The target is a universal stress protein from Pseudomonadota. Its binding site lies along a β-strand and the neighboring helices and loops, where hydrophobic side chains are bordered by charged ones.

Target sequence: MYSNILVALDGSDTSSRALDAALTLASDTHARLTPVYVVDFLVPAYDMYGYDPSILIDAFREEGLRVTADAATRMKARDVAGTPQIANVAPAGEDVAQRIVGLAGEIDADLIVLGTHGRRGFRRLVLGSVAERVLRHATCPVLMIPARCAAGASAASTEKEPS

The starting design is an 85-residue minibinder: DDSDLYWRVYIPYKDGKIYIYLIRTGEDKVLQVRFSFKMSETEMLEKAEELAEEAKKDPEKLKAYVFDEEEEEEDEVYDVFFRLN

This is the structural model for those sequences.
Amino acid sequence: MYSNILVALDGSDTSSRALDAALTLASDTHARLTPVYVVDFLVPAYDMYGYDPSILIDAFREEGLRVTADAATRMKARDVAGTPQIANVAPAGEDVAQRIVGLAGEIDADLIVLGTHGRRGFRRLVLGSVAERVLRHATCPVLMIPARCAAGASAASTEKEPS
Amino acid sequence: DDSDLYWRVYIPYKDGKIYIYLIRTGEDKVLQVRFSFKMSETEMLEKAEELAEEAKKDPEKLKAYVFDEEEEEEDEVYDVFFRLN
Repeated sequence: MYSNILVALDGSDTSSRALDAALTLASDTHARLTPVYVVDFLVPAYDMYGYDPSILIDAFREEGLRVTADAATRMKARDVAGTPQIANVAPAGEDVAQRIVGLAGEIDADLIVLGTHGRRGFRRLVLGSVAERVLRHATCPVLMIPARCAAGASAASTEKEPS
Repeated sequence: DDSDLYWRVYIPYKDGKIYIYLIRTGEDKVLQVRFSFKMSETEMLEKAEELAEEAKKDPEKLKAYVFDEEEEEEDEVYDVFFRLN
């Protein structure tokens, strides 16, 4: 029985399905749920090029705030304990997967829930790059929630991957 | 990439199949439990944990099921991964 669940969100339909699964599981088991939106934004050297990156930073913050607020609303509706978080990738070469695994360790998560970009005819080894790297480093079980296929097989051709 | 498949088996279960993969990644063994059909997340995790506990005790017992059968293409698959060591 799991008691402390982490679910990774990126604003996609796939991560929304992962959140649904995690909410149902946490509600059924009375587990604490921590949804996390990970920001992987490399800030350009402003003084070197004279650029103002604030527009991109604001956009990622606004998305993270929207995604975590939605998660909080859904958790409250189901009486699921926990606090959604926005986490930033550390600048020293950390990537999204390492940040997810690090957070799981920090909160003592006993389950990680991820969405995947599974397809019809999905081969054994074809996963999204974040999911594949989480699986290589995770020390607790990982539940993978498939991409929605009932929206008519066409969803399998979408390759817009935020990362 | 760095992962090697030790073996794969399947068992018939409810409305579909459960595929069980034992994977070597570096010095670690990882069990992948794949459900070819939808069931509740709680039921999936309970069954996957049961299989993982069997694999921790004696991973060779799981080879009693069918080996080398062709994998069917599935619309949706749900995976649970366990590190065995």

All structures and binding outcomes described here come from a structure prediction model, not from measurement. Each mutant is made from the best design so far and compared with it, and mutations always refer to the binder.

## Mutant 1: L45F

Binder L45, on helix 1, rests against target Y2, L25 and L111. What happens when it becomes phenylalanine?

The result is a large predicted loss, and L45 stays. The mutant cannot be placed reliably on the target. Both residues are hydrophobic, so the likely problem is the size and shape of the rigid ring.

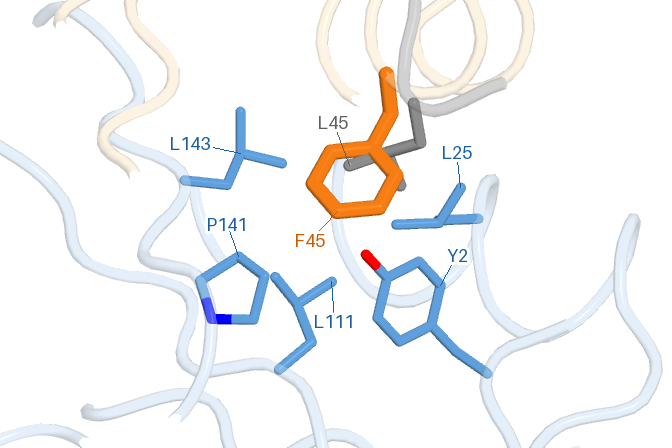
L45F beside target Y2, L25 and L111, with the old side chain gray, the new one orange and target residues blue. The close-ups each come from a single predicted structure, whose polar contacts are dashed; some don't hold up in repeat predictions, and the text doesn't count them.

## Mutant 2: L22G, L45V, E49M

Binder L22, on strand 2, has no stable target contact, L45 meets the hydrophobic patch, and E49 lies against target Y2 and hydrogen-bonds to it. How do glycine, valine and methionine fare in their places?

Together they are predicted to weaken binding and are dropped. No dependable binding position emerges. Valine has less reach, methionine cannot replace the hydrogen bond, and glycine may destabilize the strand, but their effects cannot be separated.

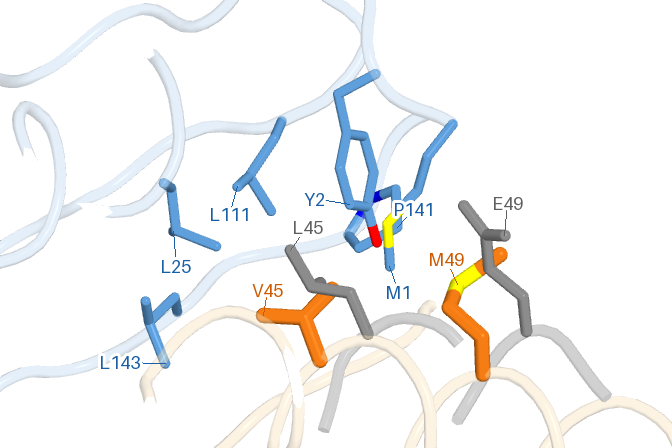
L45V and E49M near target M1, Y2, L25 and L111.

## Mutant 3: L45Y, E74D

What if tyrosine replaces binder L45 against target Y2, L25 and L111, while E74, a loop residue without a regular partner, shortens to aspartate?

This pair is predicted to impair binding greatly and is set aside. The arrangement of the complex becomes uncertain. E74D may contribute, but the resemblance to L45F suggests that position 45 accommodates aromatic rings poorly.

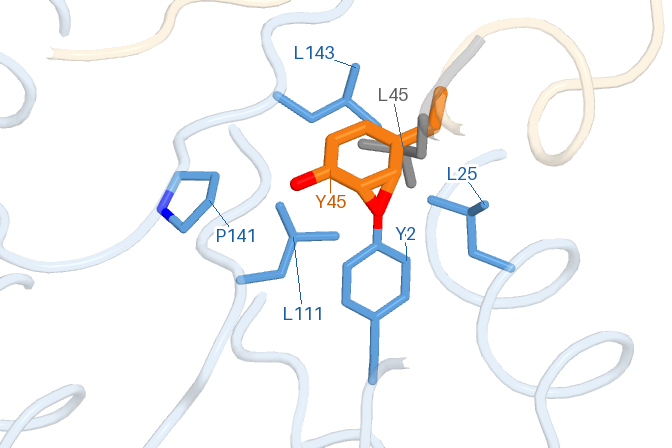
L45Y with target Y2, L25, L111 and L143.

## Mutant 4: R34V, Y78M, F82Y

Binder R34, on strand 3, grazes target F122, R123 and R124. On strand 4, binder Y78 contacts target P146 and binder F82 contacts target P141. What follows from changing them to valine, methionine and tyrosine, respectively?

A large predicted loss follows, so none is kept. The new contacts cannot be read with confidence. Aromatic rings often sit well against proline, and disturbing those pairings is one possible cause.

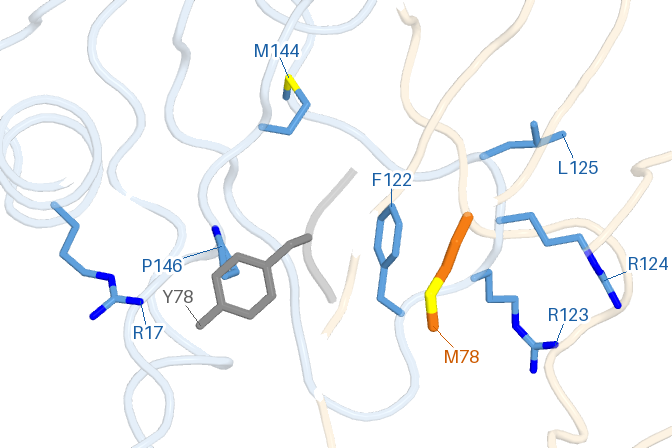
Y78M laid onto the earlier design's pose, with target R17, M144 and P146.

## Mutant 5: F81Q

Binder F81, on strand 4, touches target L135 and M144, and its backbone hydrogen-bonds to that of target V142. How does glutamine compare?

It is predicted to weaken binding, and F81 remains. The model finds no convincing placement. Glutamine offers the same backbone groups, so the loss probably comes from putting a polar amide where a hydrophobic ring was.

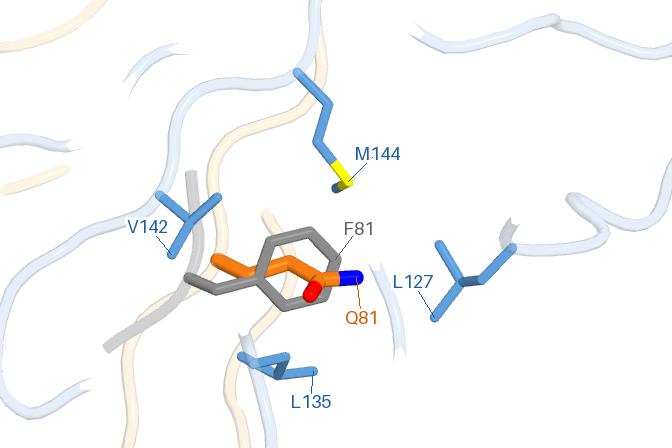
F81Q among target L127, L135, V142 and M144.

## Mutant 6: E41L

Binder E41, on helix 1, lies against A21 in a target helix. What does leucine do here?

It brings a large predicted gain, making this the best design so far. L41 keeps the contact with target A21 and also reaches target L25. Leucine probably suits these nonpolar neighbors because it covers them without the cost of drawing a charge out of water.

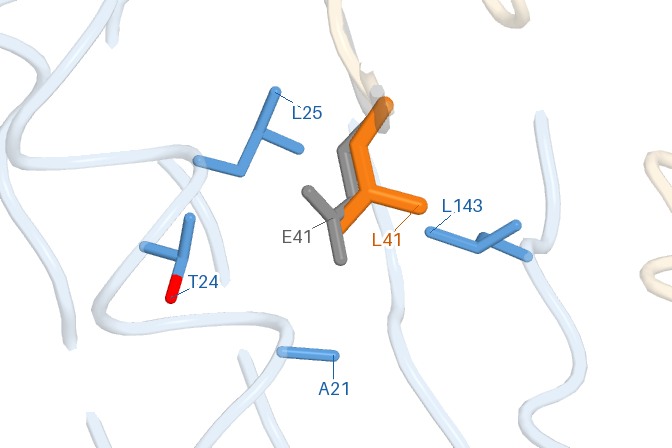
E41L facing target A21, T24, L25 and L143.

## Mutant 7: E49H, E74S, E76G

Binder E49 hydrogen-bonds to target Y2, E74 has no lasting contact, and loop residue E76 currently touches target C149. What comes of exchanging these glutamates for histidine, serine and glycine?

Predicted binding is about the same, and the mutations are not carried forward. H49 preserves both the packing and the hydrogen bond with target Y2, suggesting that this contact needs no negative charge. G76 only brushes target P146. In a shifted pose, binder L41 gains target T24 and binder L45 gains target M1, while binder Y78 leaves P146.

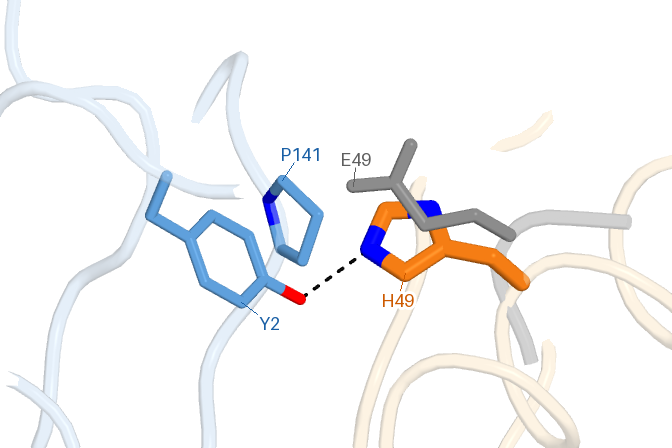
E49H next to target Y2 and P141.

## Mutant 8: L41E, E74L

Binder L41 covers target A21 and L25, whereas E74 has no consistent partner. What happens when their side chains trade places?

The swap is predicted to weaken binding sharply and is discarded. E41 still touches both target residues, and L74 skims target R120. Given mutant 6, the restored charge is the likelier cause: touching the same residues does not mean suiting them equally well.

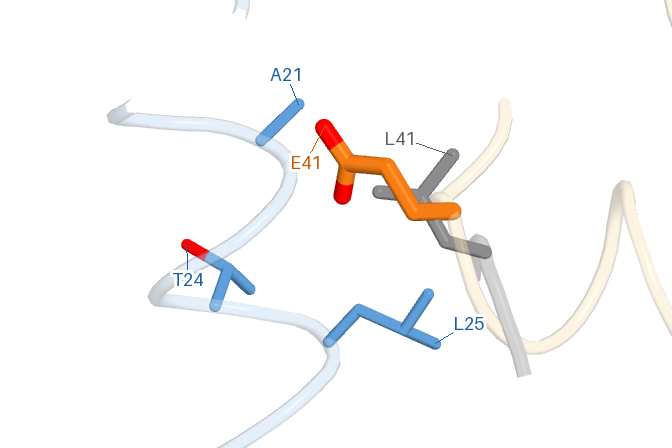
L41E opposite target A21, T24 and L25.

## Mutant 9: T25L, F37V

Binder T25, on strand 2, lightly touches target R136, and loop residue F37 makes no sustained contact. How does the design respond to leucine at 25 and valine at 37?

The pair is predicted to improve binding, and both join the best design so far. Binder L25 settles against target E132 and R136, while V37 remains unengaged. Long charged side chains have hydrocarbon stems that leucine can cover, which may explain the gain, although neither mutation is tested alone.

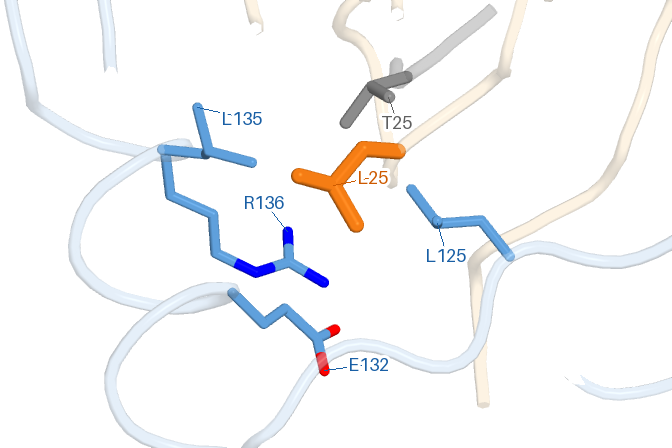
T25L beside target E132, L135 and R136.

## Mutant 10: S3G, G26W

Binder S3, on strand 1, grazes target L125, and loop residue G26 grazes target R136. What is the effect of glycine at 3 and tryptophan at 26?

The predicted loss is large, and neither is retained. G3 makes no steady contact and W26 hardly reaches target L135. The binder moves, bringing its Y6 against target R123 and its R34 into a hydrogen bond with the backbone of target F122. However, binder D2 loses its salt bridge to target R136, and binder L25 leaves target E132 and R136. The bulky tryptophan may distort the loop beside those contacts.

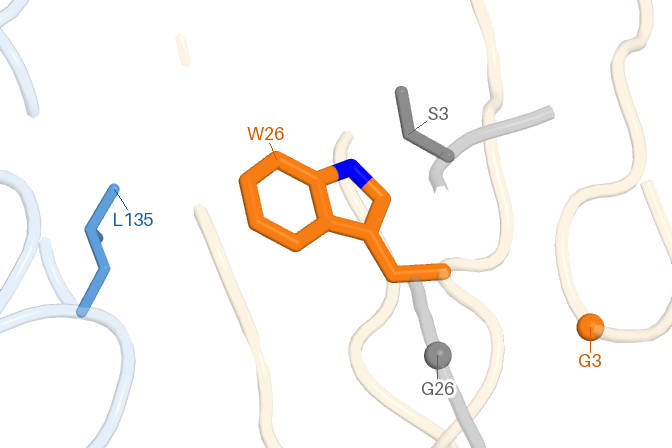
G26W and S3G with target L135, the old binder laid onto the new pose.

## Mutant 11: R34W, E73D

Binder R34 now has no regular contact. Loop residue E73 forms a salt bridge with target R119, touches target T158 and sits near the like charge of target E159. How do tryptophan at 34 and aspartate at 73 perform?

They are predicted to impair binding severely and are left behind. With no trustworthy model of the complex, the cause is unclear. Aspartate may be too short for the salt bridge, or tryptophan may crowd its surroundings.

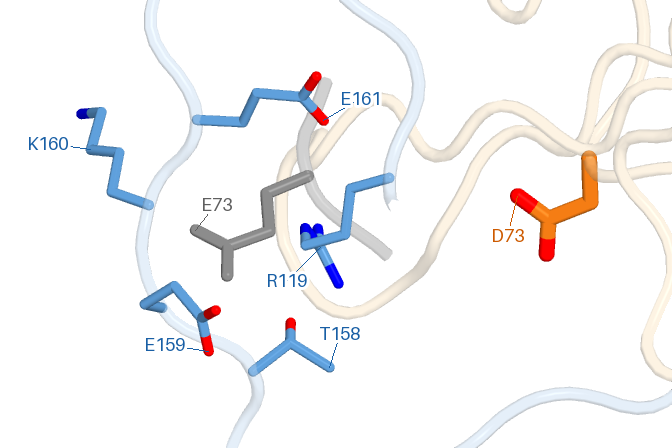
E73D laid onto the earlier design's pose, near target R119, T158 and E159.

## Mutant 12: G26I, E49D

Binder G26 just reaches target R136, while E49 hydrogen-bonds to target Y2. What if the glycine becomes isoleucine and the glutamate becomes aspartate?

A large predicted loss rules the pair out. I26 finds no stable partner, and the shorter D49 loses the hydrogen bond. The pose shifts, adding contacts from binder T42, L45 and E76 to target D28, L143 and R17, respectively. As in mutant 10, binder D2 and L25 let go of target R136, hinting that the loop depends on glycine's small size or flexibility.

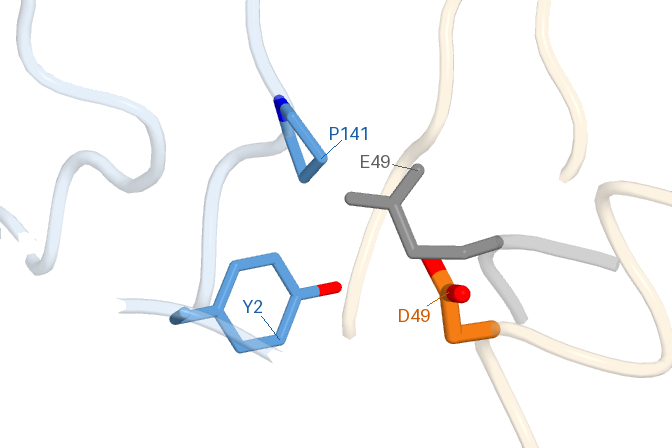
E49D alongside target Y2 and P141.

## Mutant 13: E71P

Binder E71 sits in an acidic loop and has no persistent target contact. What does proline do there?

Predicted binding is essentially unchanged, so E71 stays. P71 is equally unengaged, suggesting that neither charge nor backbone freedom at this position matters much to the interface.

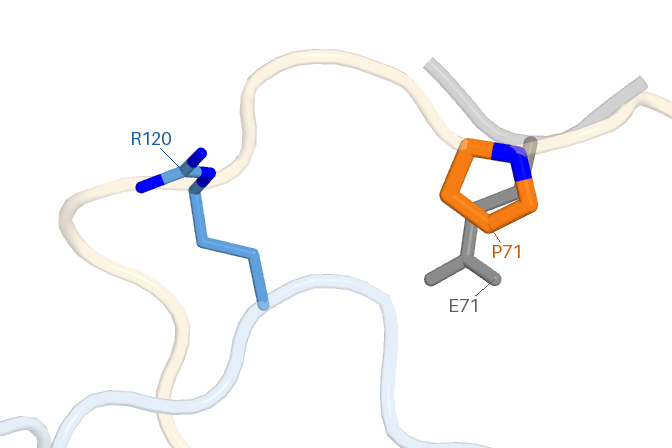
E71P shown with target R120.

## Mutant 14: T42L

Binder T42, on helix 1, leans against target M1. How does the larger, nonpolar leucine fare?

There is no clear predicted gain or loss, and T42 is kept. L42 touches target T29 as well as M1, and binder E76 picks up target P146. These additions may be too peripheral to matter.

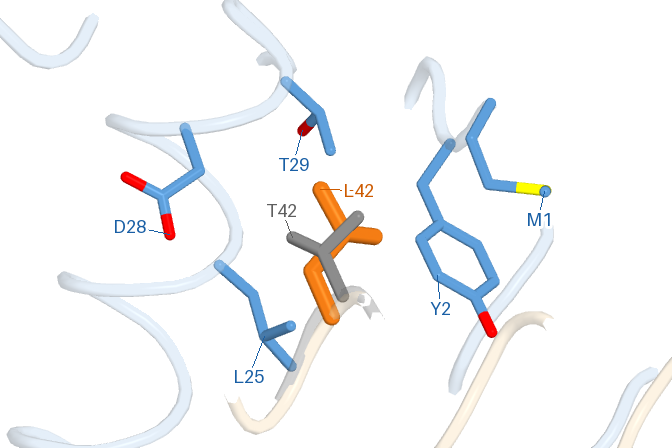
T42L near target M1, D28 and T29.

## Mutant 15: D4Y, E73Y, D79Y

Binder D4, on strand 1, lacks a steady contact, and E73 pairs with target R119 near T158 and E159. On strand 4, binder D79 touches target M144 and shares a backbone hydrogen bond with it. What happens when all three become tyrosine?

The combination is predicted to strengthen binding and becomes the best design so far. Y4 and Y73 have no lasting contacts, but Y79 keeps the backbone bond and lies against target R120 and P146.

The pose also adjusts. Binder V30 meets target L135, binder T42 hydrogen-bonds to target D28, and binder Y78 trades target P146 for A21, while binder L45 leaves target L111. The new ring at 79 is a plausible contributor, though removing three negative charges could also matter.

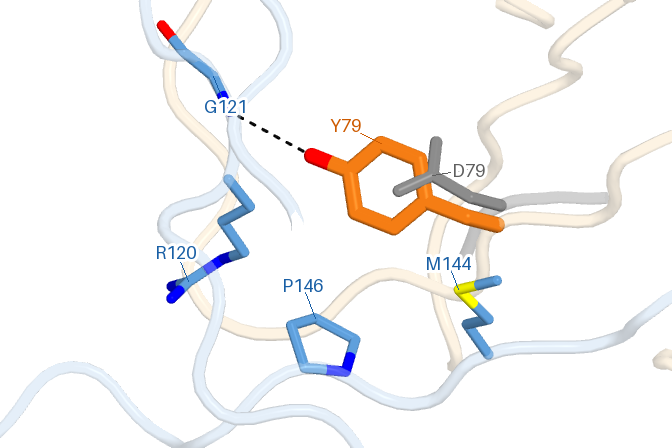
D79Y with target R120, G121, M144 and P146.

## Mutant 16: L41F

Binder L41 still sits against target A21 and L25. What does phenylalanine change?

It causes a large predicted loss, so leucine stays. F41 keeps both contacts and adds target T24. Elsewhere, binder T42 loses its bond to target D28, binder Y78 leaves target A21, and binder E76 switches from target R148 to a salt bridge with R17. The ring probably takes up room its neighbors need, so size seems to matter here alongside hydrophobicity.

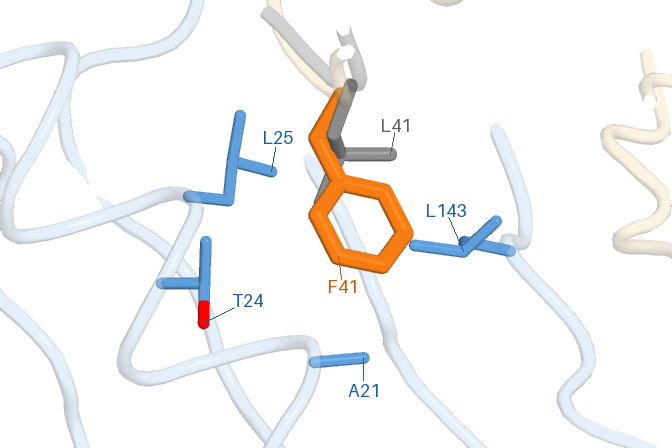
L41F beside target A21, T24, L25 and L143.

## Mutant 17: D2K

Binder D2, in the N-terminal loop, forms a salt bridge with target R136. What follows when lysine reverses its charge?

Predicted binding holds roughly level, and the mutation is not adopted. K2 has no steady partner, and binder R8 comes near the like charge of target R123. The salt bridge appears dispensable, perhaps because water competes for it.

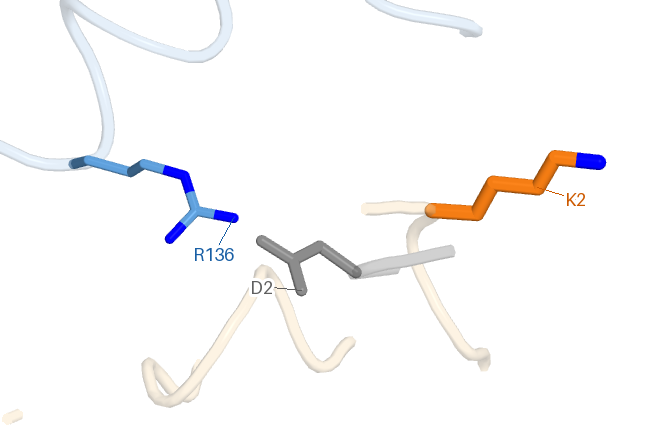
D2K shown with target R136.

## Mutant 18: Y78Q, F81I

Binder Y78 now contacts target A21, L143 and I145, while binder F81 contacts target L125, L135 and M144. How do glutamine at 78 and isoleucine at 81 compare?

The pair is predicted to impair binding and is not kept. Q78 retains only target I145. I81 exchanges target L125 for L127, keeping its other contacts and its backbone bond to target V142. As the pose shifts, binder L25 loses target L135, binder T42 loses target D28, and binder Y79 moves from target P146 to M144. Smaller side chains probably cover this hydrophobic surface less well, though either mutation could be responsible.

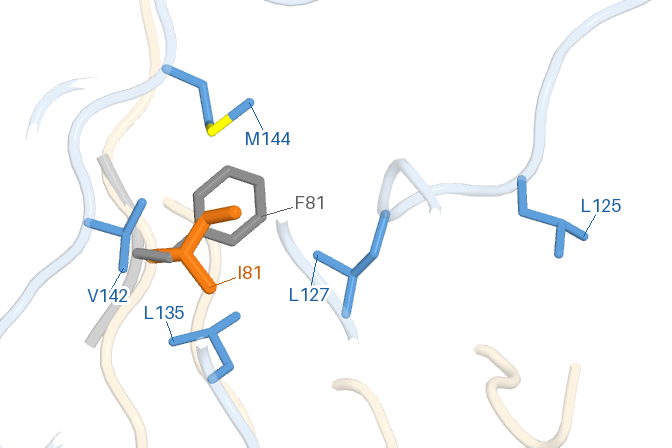
F81I among target L125, L127, L135, V142 and M144.

## The best design overall

Mutant 15 is the best design, with a large predicted gain over the start and a confidently modelled interface. It carries D4Y, T25L, F37V, E41L, E73Y and D79Y.

Its sequence is: DDSYLYWRVYIPYKDGKIYIYLIRLGEDKVLQVRFSVKMSLTEMLEKAEELAEEAKKDPEKLKAYVFDEEEEYEDEVYYVFFRLN

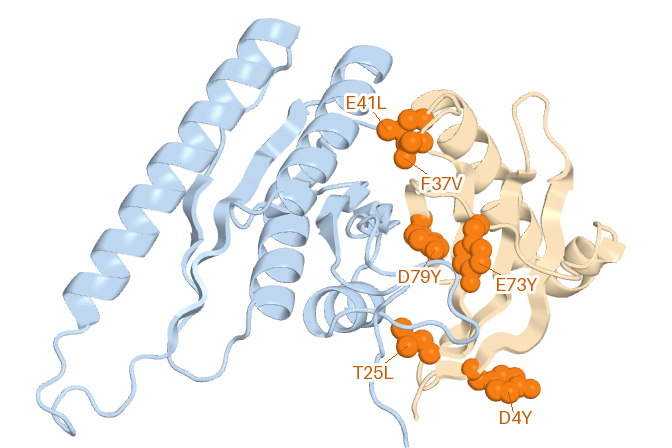
The whole final complex, with the target pale blue, the binder pale orange and side chains that differ from the start as orange spheres.

## What this target wants from a binder

The predictions favor a strand that pairs with the target's own, through backbone hydrogen bonds from binder 79 and 81 to target M144 and V142. Aromatic side chains at binder 78, 79, 81 and 82 cover the surrounding surface, with the most direct evidence for a hydrophobic residue at 81. Binder R83 adds hydrogen bonds to the backbone of target R136 and A138.

On binder helix 1, they favor leucine at 41 and 45, facing the patch around target A21, L25 and Y2. Binder position 49 appears to suit a residue able to reach and hydrogen-bond to target Y2, such as glutamate or histidine. Near target E132 and R136, the favored binder arrangement is leucine at 25 followed by glycine, although that evidence comes from combined mutations.

Binder positions 2, 42 and 71 tolerate the replacements tried. The predictions argue against aromatic rings at 41 or 45, glutamate at 41, glutamine at 81 and probably bulk at 26. Overall, they favor side chains whose size and polarity match the local surface over those that simply add contacts.